The starting design was a 66-residue minibinder modelled against a plasmid stabilization protein from Pseudomonadota. Its two helices and opening loop lay against the target's helices, while the long loop between the binder's helices ran alongside the target's N-terminal strand. Nothing was measured in the laboratory, and structures and outcomes alike were computed predictions.

Target sequence: MRHFFSAEALSDLQRLHDFIAQENPAAASHVARELLDGISGLRRFPRMGKRVVIAPEQQAPDEIRDWLTGNYIVRYLILDDRIIILRIWHGKEDRG

Starting binder sequence: LNSLFALPYKNKKEALKAIKDFEKIYKEYKKENPDAGGSDSDGFYSPADWLKKQIKRLKELAKKLP

Predicted starting complex, target first:
Amino acid sequence: MRHFFSAEALSDLQRLHDFIAQENPAAASHVARELLDGISGLRRFPRMGKRVVIAPEQQAPDEIRDWLTGNYIVRYLILDDRIIILRIWHGKEDRG
Amino acid sequence: LNSLFALPYKNKKEALKAIKDFEKIYKEYKKENPDAGGSDSDGFYSPADWLKKQIKRLKELAKKLP
Repeated sequence: MRHFFSAEALSDLQRLHDFIAQENPAAASHVARELLDGISGLRRFPRMGKRVVIAPEQQAPDEIRDWLTGNYIVRYLILDDRIIILRIWHGKEDRG
Repeated sequence: LNSLFALPYKNKKEALKAIKDFEKIYKEYKKENPDAGGSDSDGFYSPADWLKKQIKRLKELAKKLP
């Protein structure tokens, strides 16, 4: 199973990296490695993330999931032969 | 945008260290994912492509740092 980033997920990853690097350069590359390794691991267990709730009584399709890794939340879409990383947030961020 | 807020690394030494770290991550990733790279026709991006772009961006940044 292959995996890809949306443009939004790449922008999220870049923003998070630069924010961390300003305070702790060594942590930034370490977090990037941890995130990329965990995202690659979703291929083996694609449904291990939790279903997303959009609003009261409204859930996203079962193929859209959130996976927590360290202090980060990875939202991804499961397709038949692919995983698409949609968004990445720090756990304290407001996702709307 | 990133160059404006930007300087995630305050000196050349820190940027060069980050480049070395990302080059190691890229090489390990490619070894585990030998078909990585290239976008699909839907415009989605591989992690290898992001790593390669990140290394290039940091090399350009390092040229401008003290």

Each variant carried two edits to the binder and was compared with the parent sequence, meaning the best design up to that point.

The first variant combined p.Phe22Met and p.Phe44Ile. Phe22, in the first helix, had packed against target His17, Ser29 and Ala32, and Phe44, in the connecting loop, against target Phe4, Phe5, Ser6 and Ile84. Predicted affinity decreased sharply, and the parent sequence was kept. The complex could not be modelled with confidence. Losing two broad aromatic surfaces at once may have been too costly, although their separate shares were unknown.

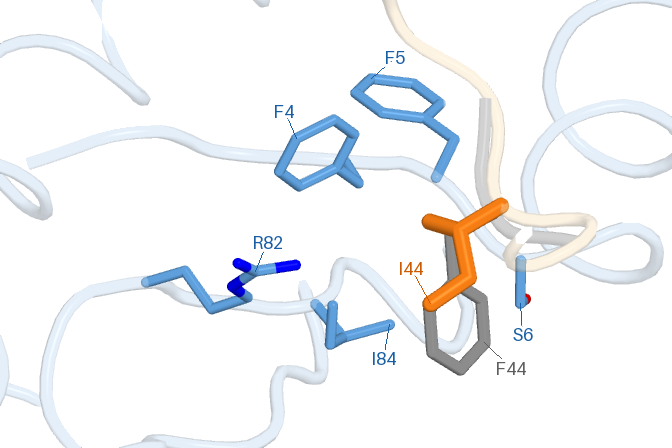
The p.Phe44Ile edit near target Phe4, Phe5, Ser6 and Ile84, with the old side chain gray, the new one orange and target residues blue. Each close-up shows one of several predicted models, with close polar atoms joined by dashes; the text goes by what most predictions agree on, which may be fewer bonds.

The edits p.Asn33Tyr and p.Asp42Tyr both fell in the connecting loop, where Asn33 had hydrogen-bonded to target Arg43 and Asp42 had formed a salt bridge with target Arg82. This variant ranked worse and was dropped. Tyr33 hydrogen-bonded to target Ser40 and rested on Arg43, but Tyr42 found no lasting partner, and binder Gln54 lost its hydrogen bond to target Gln14. The new contacts seemingly failed to repay the lost polar ones.

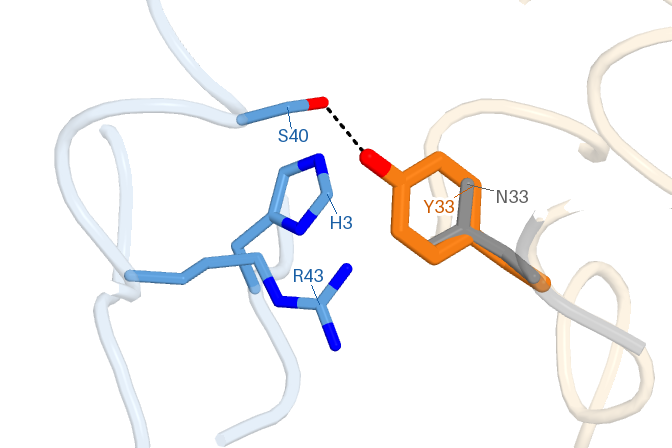
The p.Asn33Tyr edit with target His3, Ser40 and Arg43.

Next came p.Asp42Asn with p.Arg57Ala. Asp42 had paired with target Arg82, and Arg57, in the second helix, with target Asp18. The pair was predicted to weaken binding and was not retained. No reliable pose emerged, but neither replacement carried a charge, so the removal of two salt bridges was a plausible cause.

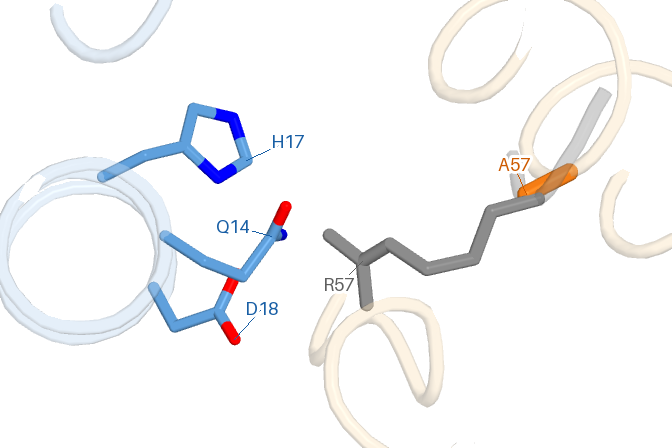
The p.Arg57Ala edit with target Gln14, His17 and Asp18.

In the first helix, p.Glu14Asn altered a residue that lay on target Pro25, while p.Phe22Tyr added a hydroxyl to the ring facing target His17, Ser29 and Ala32. Predicted affinity was essentially unchanged, so the parent sequence stood. Asn14 made no persistent contact. Tyr22 packed on target His17 and Ser29 and hydrogen-bonded to His17, while binder Tyr9 lost its own hold on that histidine. One tyrosine appeared to have taken over from another without net gain.

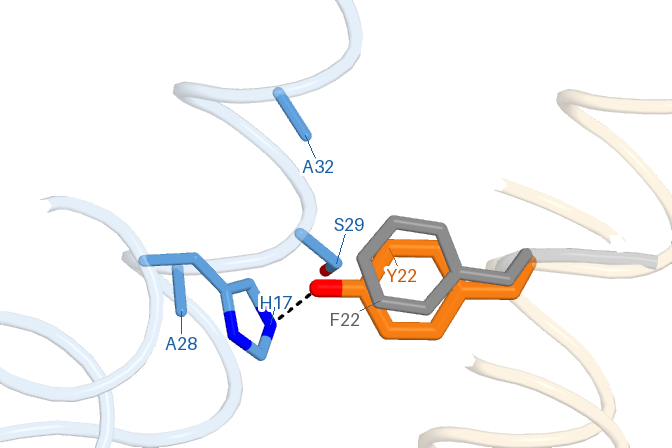
The p.Phe22Tyr edit with target His17, Ala28, Ser29 and Ala32.

The following variant joined p.Pro8Gly to p.Phe44Leu. Pro8, in the opening loop, had packed on target Asp18 and shared a backbone hydrogen bond with Gln22, and Phe44 had covered target Phe4, Phe5, Ser6 and Ile84. The variant ranked better and became the parent sequence. Gly8 only grazed the target, and Leu44 kept just target Phe4 and Ile84. Elsewhere, binder Leu7, Pro47 and Trp50 gained packing on target Asp18, Leu36 and His17, respectively, as binder Tyr9 left His17 and Ala21. A more flexible loop or a smaller side chain may have let the binder settle differently, but neither edit could be credited alone.

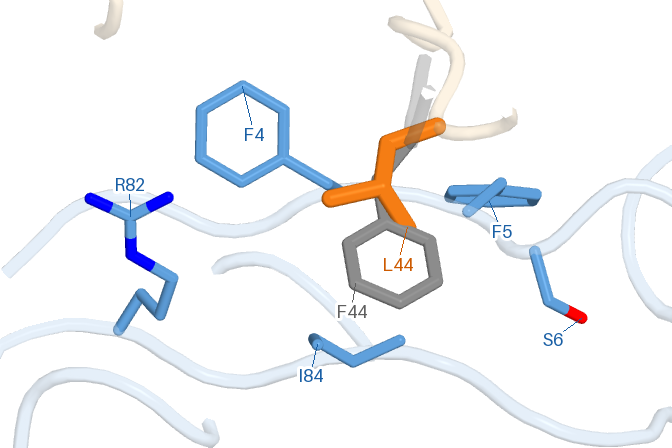
The p.Phe44Leu edit with target Phe4, Phe5, Ser6 and Ile84.

On this background, p.Leu7Ala shortened the loop residue touching target Asp18, and p.Leu44Phe restored the ring where leucine met target Phe4 and Ile84. The ranking hardly moved, and neither edit was kept. Phe44 regained target Phe5 and Ser6. Ala7 lost contact, but binder Phe5 moved onto target His17 and Asp18, suggesting that the opening loop could substitute one side chain for another.

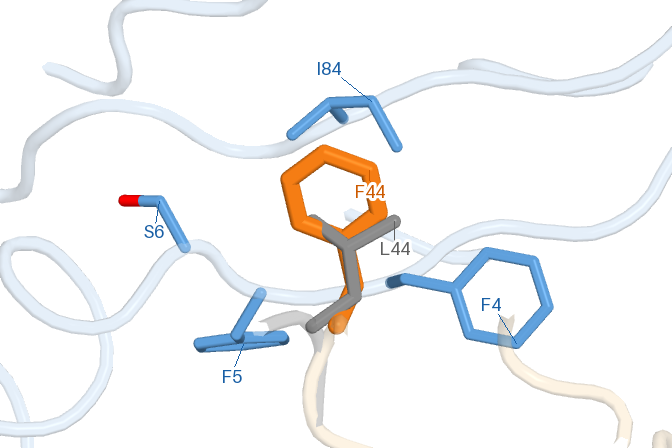
The p.Leu44Phe edit with target Phe4, Phe5, Ser6 and Ile84.

The pair p.Glu14Ala and p.Gln54Tyr changed one residue in each helix. Glu14 now only brushed target Pro25, whereas Gln54 hydrogen-bonded to target Gln14. Predicted affinity decreased steeply, leaving the parent sequence in place. There was no trustworthy pose to inspect. Because position 14 had already tolerated asparagine, the likelier cause was the bulky ring at 54, which may have fitted poorly where a slender amide had served.

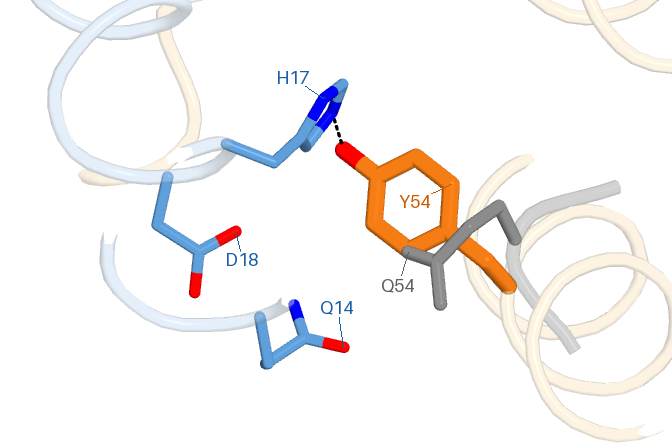
The p.Gln54Tyr edit with target Gln14, His17 and Asp18.

Another variant carried p.Gly37Gln and p.Pro47Tyr. Gly37, in the connecting loop, had no regular partner, while Pro47, at the start of the second helix, packed on target Phe5 and Leu36. It ranked far worse and was discarded. Gln37 remained unengaged. Tyr47 kept both contacts, reached target Leu13 and hydrogen-bonded to the backbone of Ala32, but binder Trp50 lost its packing on that alanine and binder Asp35 lost a backbone hydrogen bond to target Arg2. The large ring may have won its contacts by displacing its neighbours.

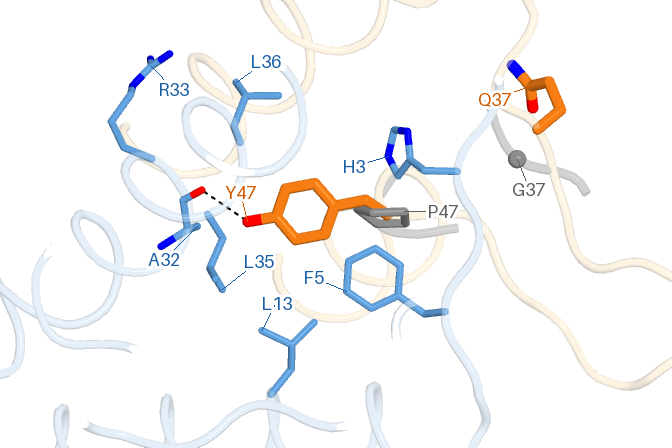
The p.Pro47Tyr and p.Gly37Gln edits, with target Phe5, Leu13, Ala32 and Leu36.

Two tryptophans were introduced by p.Leu44Trp and p.Arg57Trp, replacing the leucine on target Phe4 and Ile84 and the arginine paired with target Asp18. Together they were predicted to weaken binding greatly, and both were rejected. Trp44 packed on target Phe4, Ser6 and Ile84, and binder Asp40 and Asp42 formed salt bridges with target Arg82. Trp57, however, held no steady contact. The lost charge pair at Asp18 was a reasonable suspect, though the bulk of Trp44 could also have contributed.

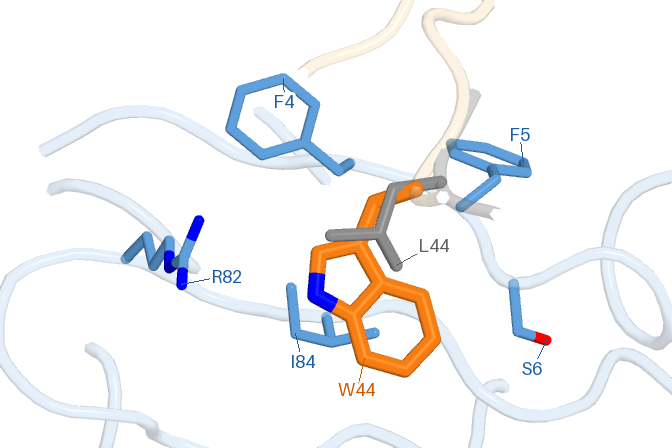
The p.Leu44Trp edit with target Phe4, Ser6, Arg82 and Ile84.

Position 44 was varied again in p.Leu44Tyr, accompanied by p.Gly37Glu. The leucine had contacted target Phe4 and Ile84, and the glycine nothing consistently. Predicted affinity stayed about level, and the parent sequence was retained. Tyr44 extended to target Phe5 and Ser6, while Glu37 barely reached target Arg2. As with phenylalanine, wider coverage of this hydrophobic patch brought no evident advantage.

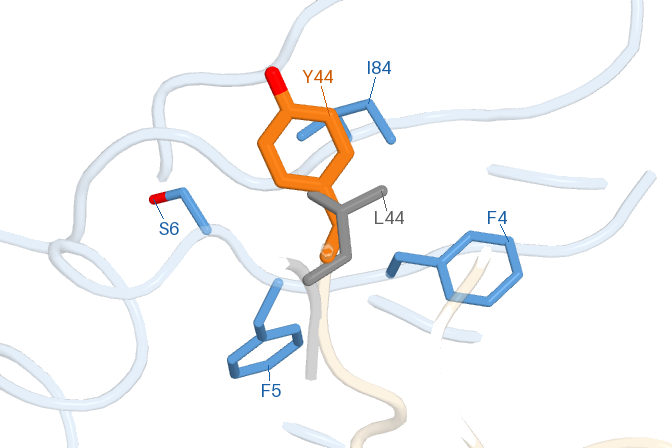
The p.Leu44Tyr edit with target Phe4, Phe5, Ser6 and Ile84.

The edits p.Ile25Leu and p.Pro47Ser followed. Ile25, in the first helix, had packed on target Arg33, and Pro47 on target Phe5 and Leu36. Predicted affinity increased, and both edits entered the parent sequence. Leu25 stayed on Arg33, and Ser47 hydrogen-bonded to target His3. Binder Tyr29 left that histidine to pack on target Leu36 and hydrogen-bond to the side chain and backbone of Asp37. The small hydroxyl may have satisfied His3 while freeing Tyr29 for a better site, although the leucine could also have aided the shift.

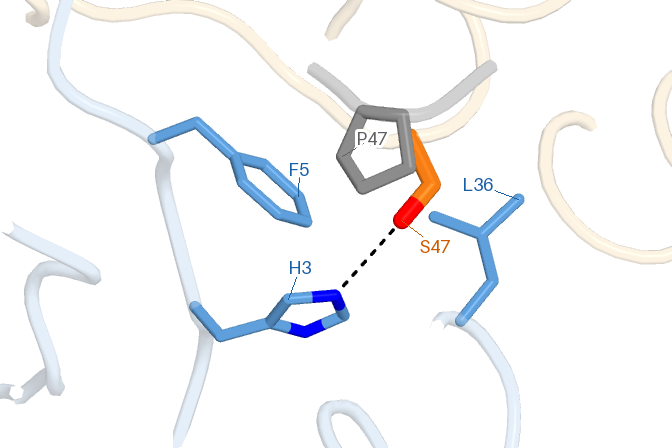
The p.Pro47Ser edit with target His3, Phe5 and Leu36.

In the opening loop, p.Leu7Met and p.Gly8Tyr replaced a leucine resting on target Asp18 and a glycine whose backbone now hydrogen-bonded to that of target Ala21. The variant ranked much worse and went no further. Met7 made no stable contact, and Tyr8 packed on target Ala21 and Gln22 without the backbone bond. Since alanine had been tolerated at position 7, the large side chain at 8 seemed the likelier problem, perhaps by hindering the loop's close approach.

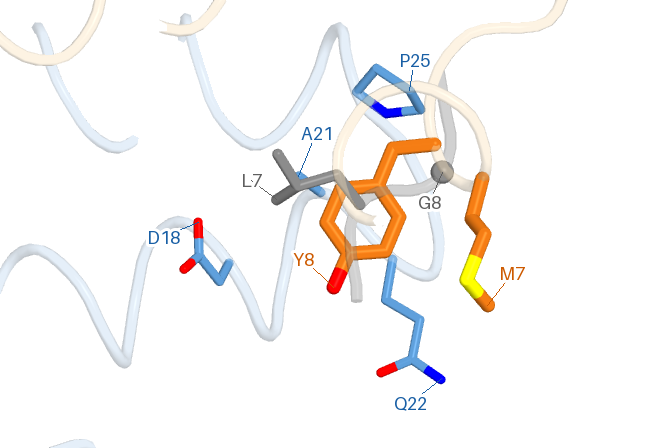
The p.Gly8Tyr and p.Leu7Met edits with target Asp18, Ala21, Gln22 and Pro25.

The edit p.Asn33Tyr then returned, this time with p.Leu4Asn. Leu4, in the opening loop, had no steady partner, and Asn33 by now only skimmed target Arg2 and His3. This combination was predicted to strengthen binding and became the parent sequence. Asn4 scarcely touched target Gln22. Tyr33 packed on target Arg2 and His3 and hydrogen-bonded to Arg43 and to both the backbone and side chain of His3. An aromatic ring with a polar tip suited these long, polar side chains and probably supplied much of the gain. Its earlier, poorer showing had come with p.Asp42Tyr and while binder Tyr29 still occupied target His3, so its value seemed to depend on context.

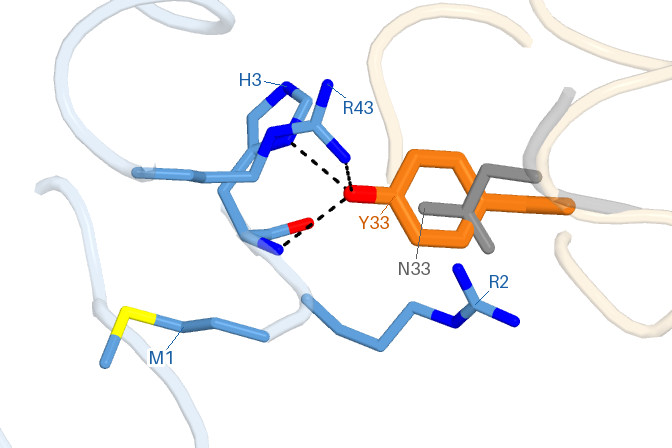
The p.Asn33Tyr edit with target Met1, Arg2, His3 and Arg43.

The next variant paired p.Ser41Glu with p.Trp50Tyr. Ser41, in the connecting loop, made no regular contact. Trp50, in the second helix, packed on target Leu10, Leu13, Gln14, His17, Ala32 and Leu36 and hydrogen-bonded to the backbone of Leu10. Predicted affinity decreased, and the edits were set aside. Glu41 found no partner, while Tyr50 retained only the packing on target Leu10, Leu13 and Gln14, and binder Gln54 lost its hold on Gln14. A single ring apparently could not span both target helices as the indole had.

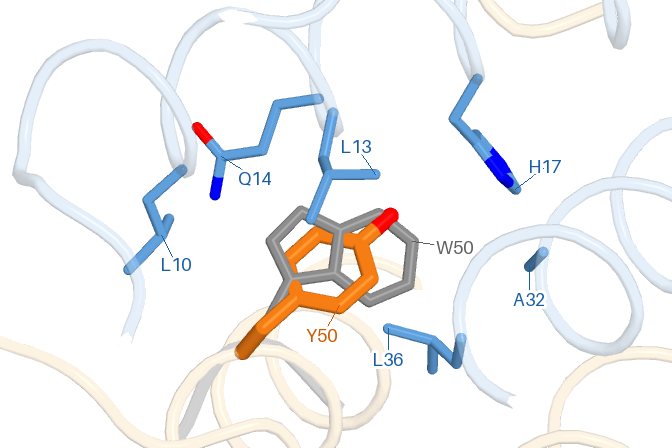
The p.Trp50Tyr edit with target Leu10, Leu13, Gln14, His17, Ala32 and Leu36.

The same p.Ser41Glu edit was also combined with p.Glu14Gln, at two positions that then lacked steady target contacts. This variant ranked about equal to the parent sequence and did not replace it. Gln14 of the binder just touched target Pro25, and Glu41 again stayed free. The apparent neutrality of Glu41 pointed to p.Trp50Tyr as the cause of the preceding loss.

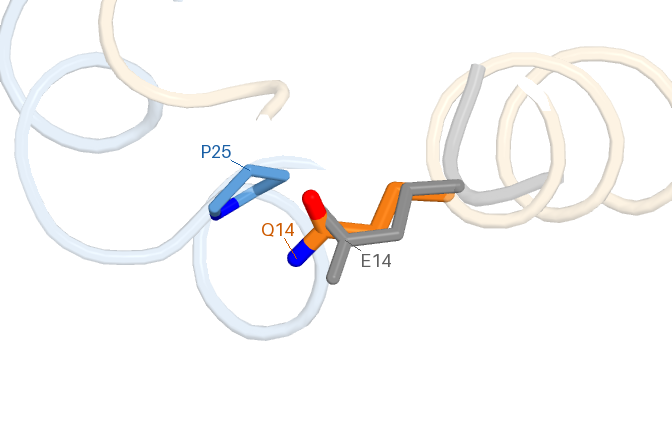
The p.Glu14Gln edit with target Pro25.

With p.Glu32Asn and p.Trp50Phe, the edits fell on a first-helix glutamate salt-bridged to target Arg43 and on the tryptophan lying between the target's helices. Predicted affinity decreased markedly, and the parent sequence was kept. Asn32 lost contact. Phe50 packed on target Leu10, Leu13, Gln14 and Leu36 but missed His17 and Ala32, and it had no donor for the backbone hydrogen bond. Binder Tyr33 also swung from target Arg2 and His3 toward Ser40. Both edits may therefore have contributed.

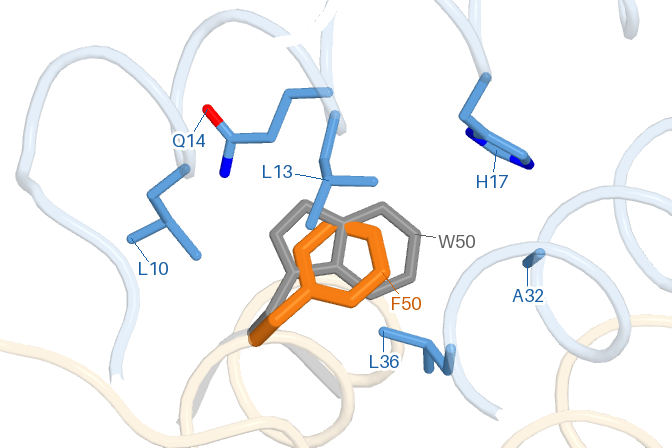
The p.Trp50Phe edit with target Leu10, Leu13, Gln14, His17, Ala32 and Leu36.

The best design overall carried p.Leu4Asn, p.Pro8Gly, p.Ile25Leu, p.Asn33Tyr, p.Phe44Leu and p.Pro47Ser. It ranked far better than the starting design, and its interface was predicted with confidence.

Final binder sequence: LNSNFALGYKNKKEALKAIKDFEKLYKEYKKEYPDAGGSDSDGLYSSADWLKKQIKRLKELAKKLP

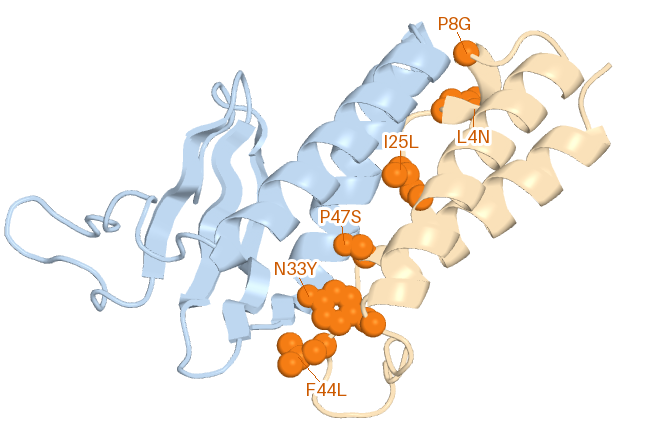
The whole final complex, with the target pale blue, the binder pale orange and the side chains that differ from the start shown as orange spheres.

The predictions favored a binder centred on Trp50, whose indole filled the space between the target's helices and bonded to the backbone of target Leu10. Around it, an aromatic residue at 22 covered target His17 and Ser29, and Leu25 and Leu51 packed on target Arg33 and Leu36. Along the target's strands, Tyr45 supplied a backbone hydrogen bond, and position 44 accepted leucine, phenylalanine or tyrosine. The favored polar arrangement placed Ser47 and Tyr33 at target His3, Tyr29 at target Asp37 and Gln54 at target Gln14, with Arg57 and Glu32 opposite the charges of target Asp18 and Arg43. Positions 14, 37 and 41 tolerated polar substitutions. With the caveat that every edit was tested in a pair, the predictions argued against smaller rings at 50, bulky aromatics at 8, 47 and 54, isoleucine or tryptophan at 44, and giving up the salt bridges at the edge of the interface.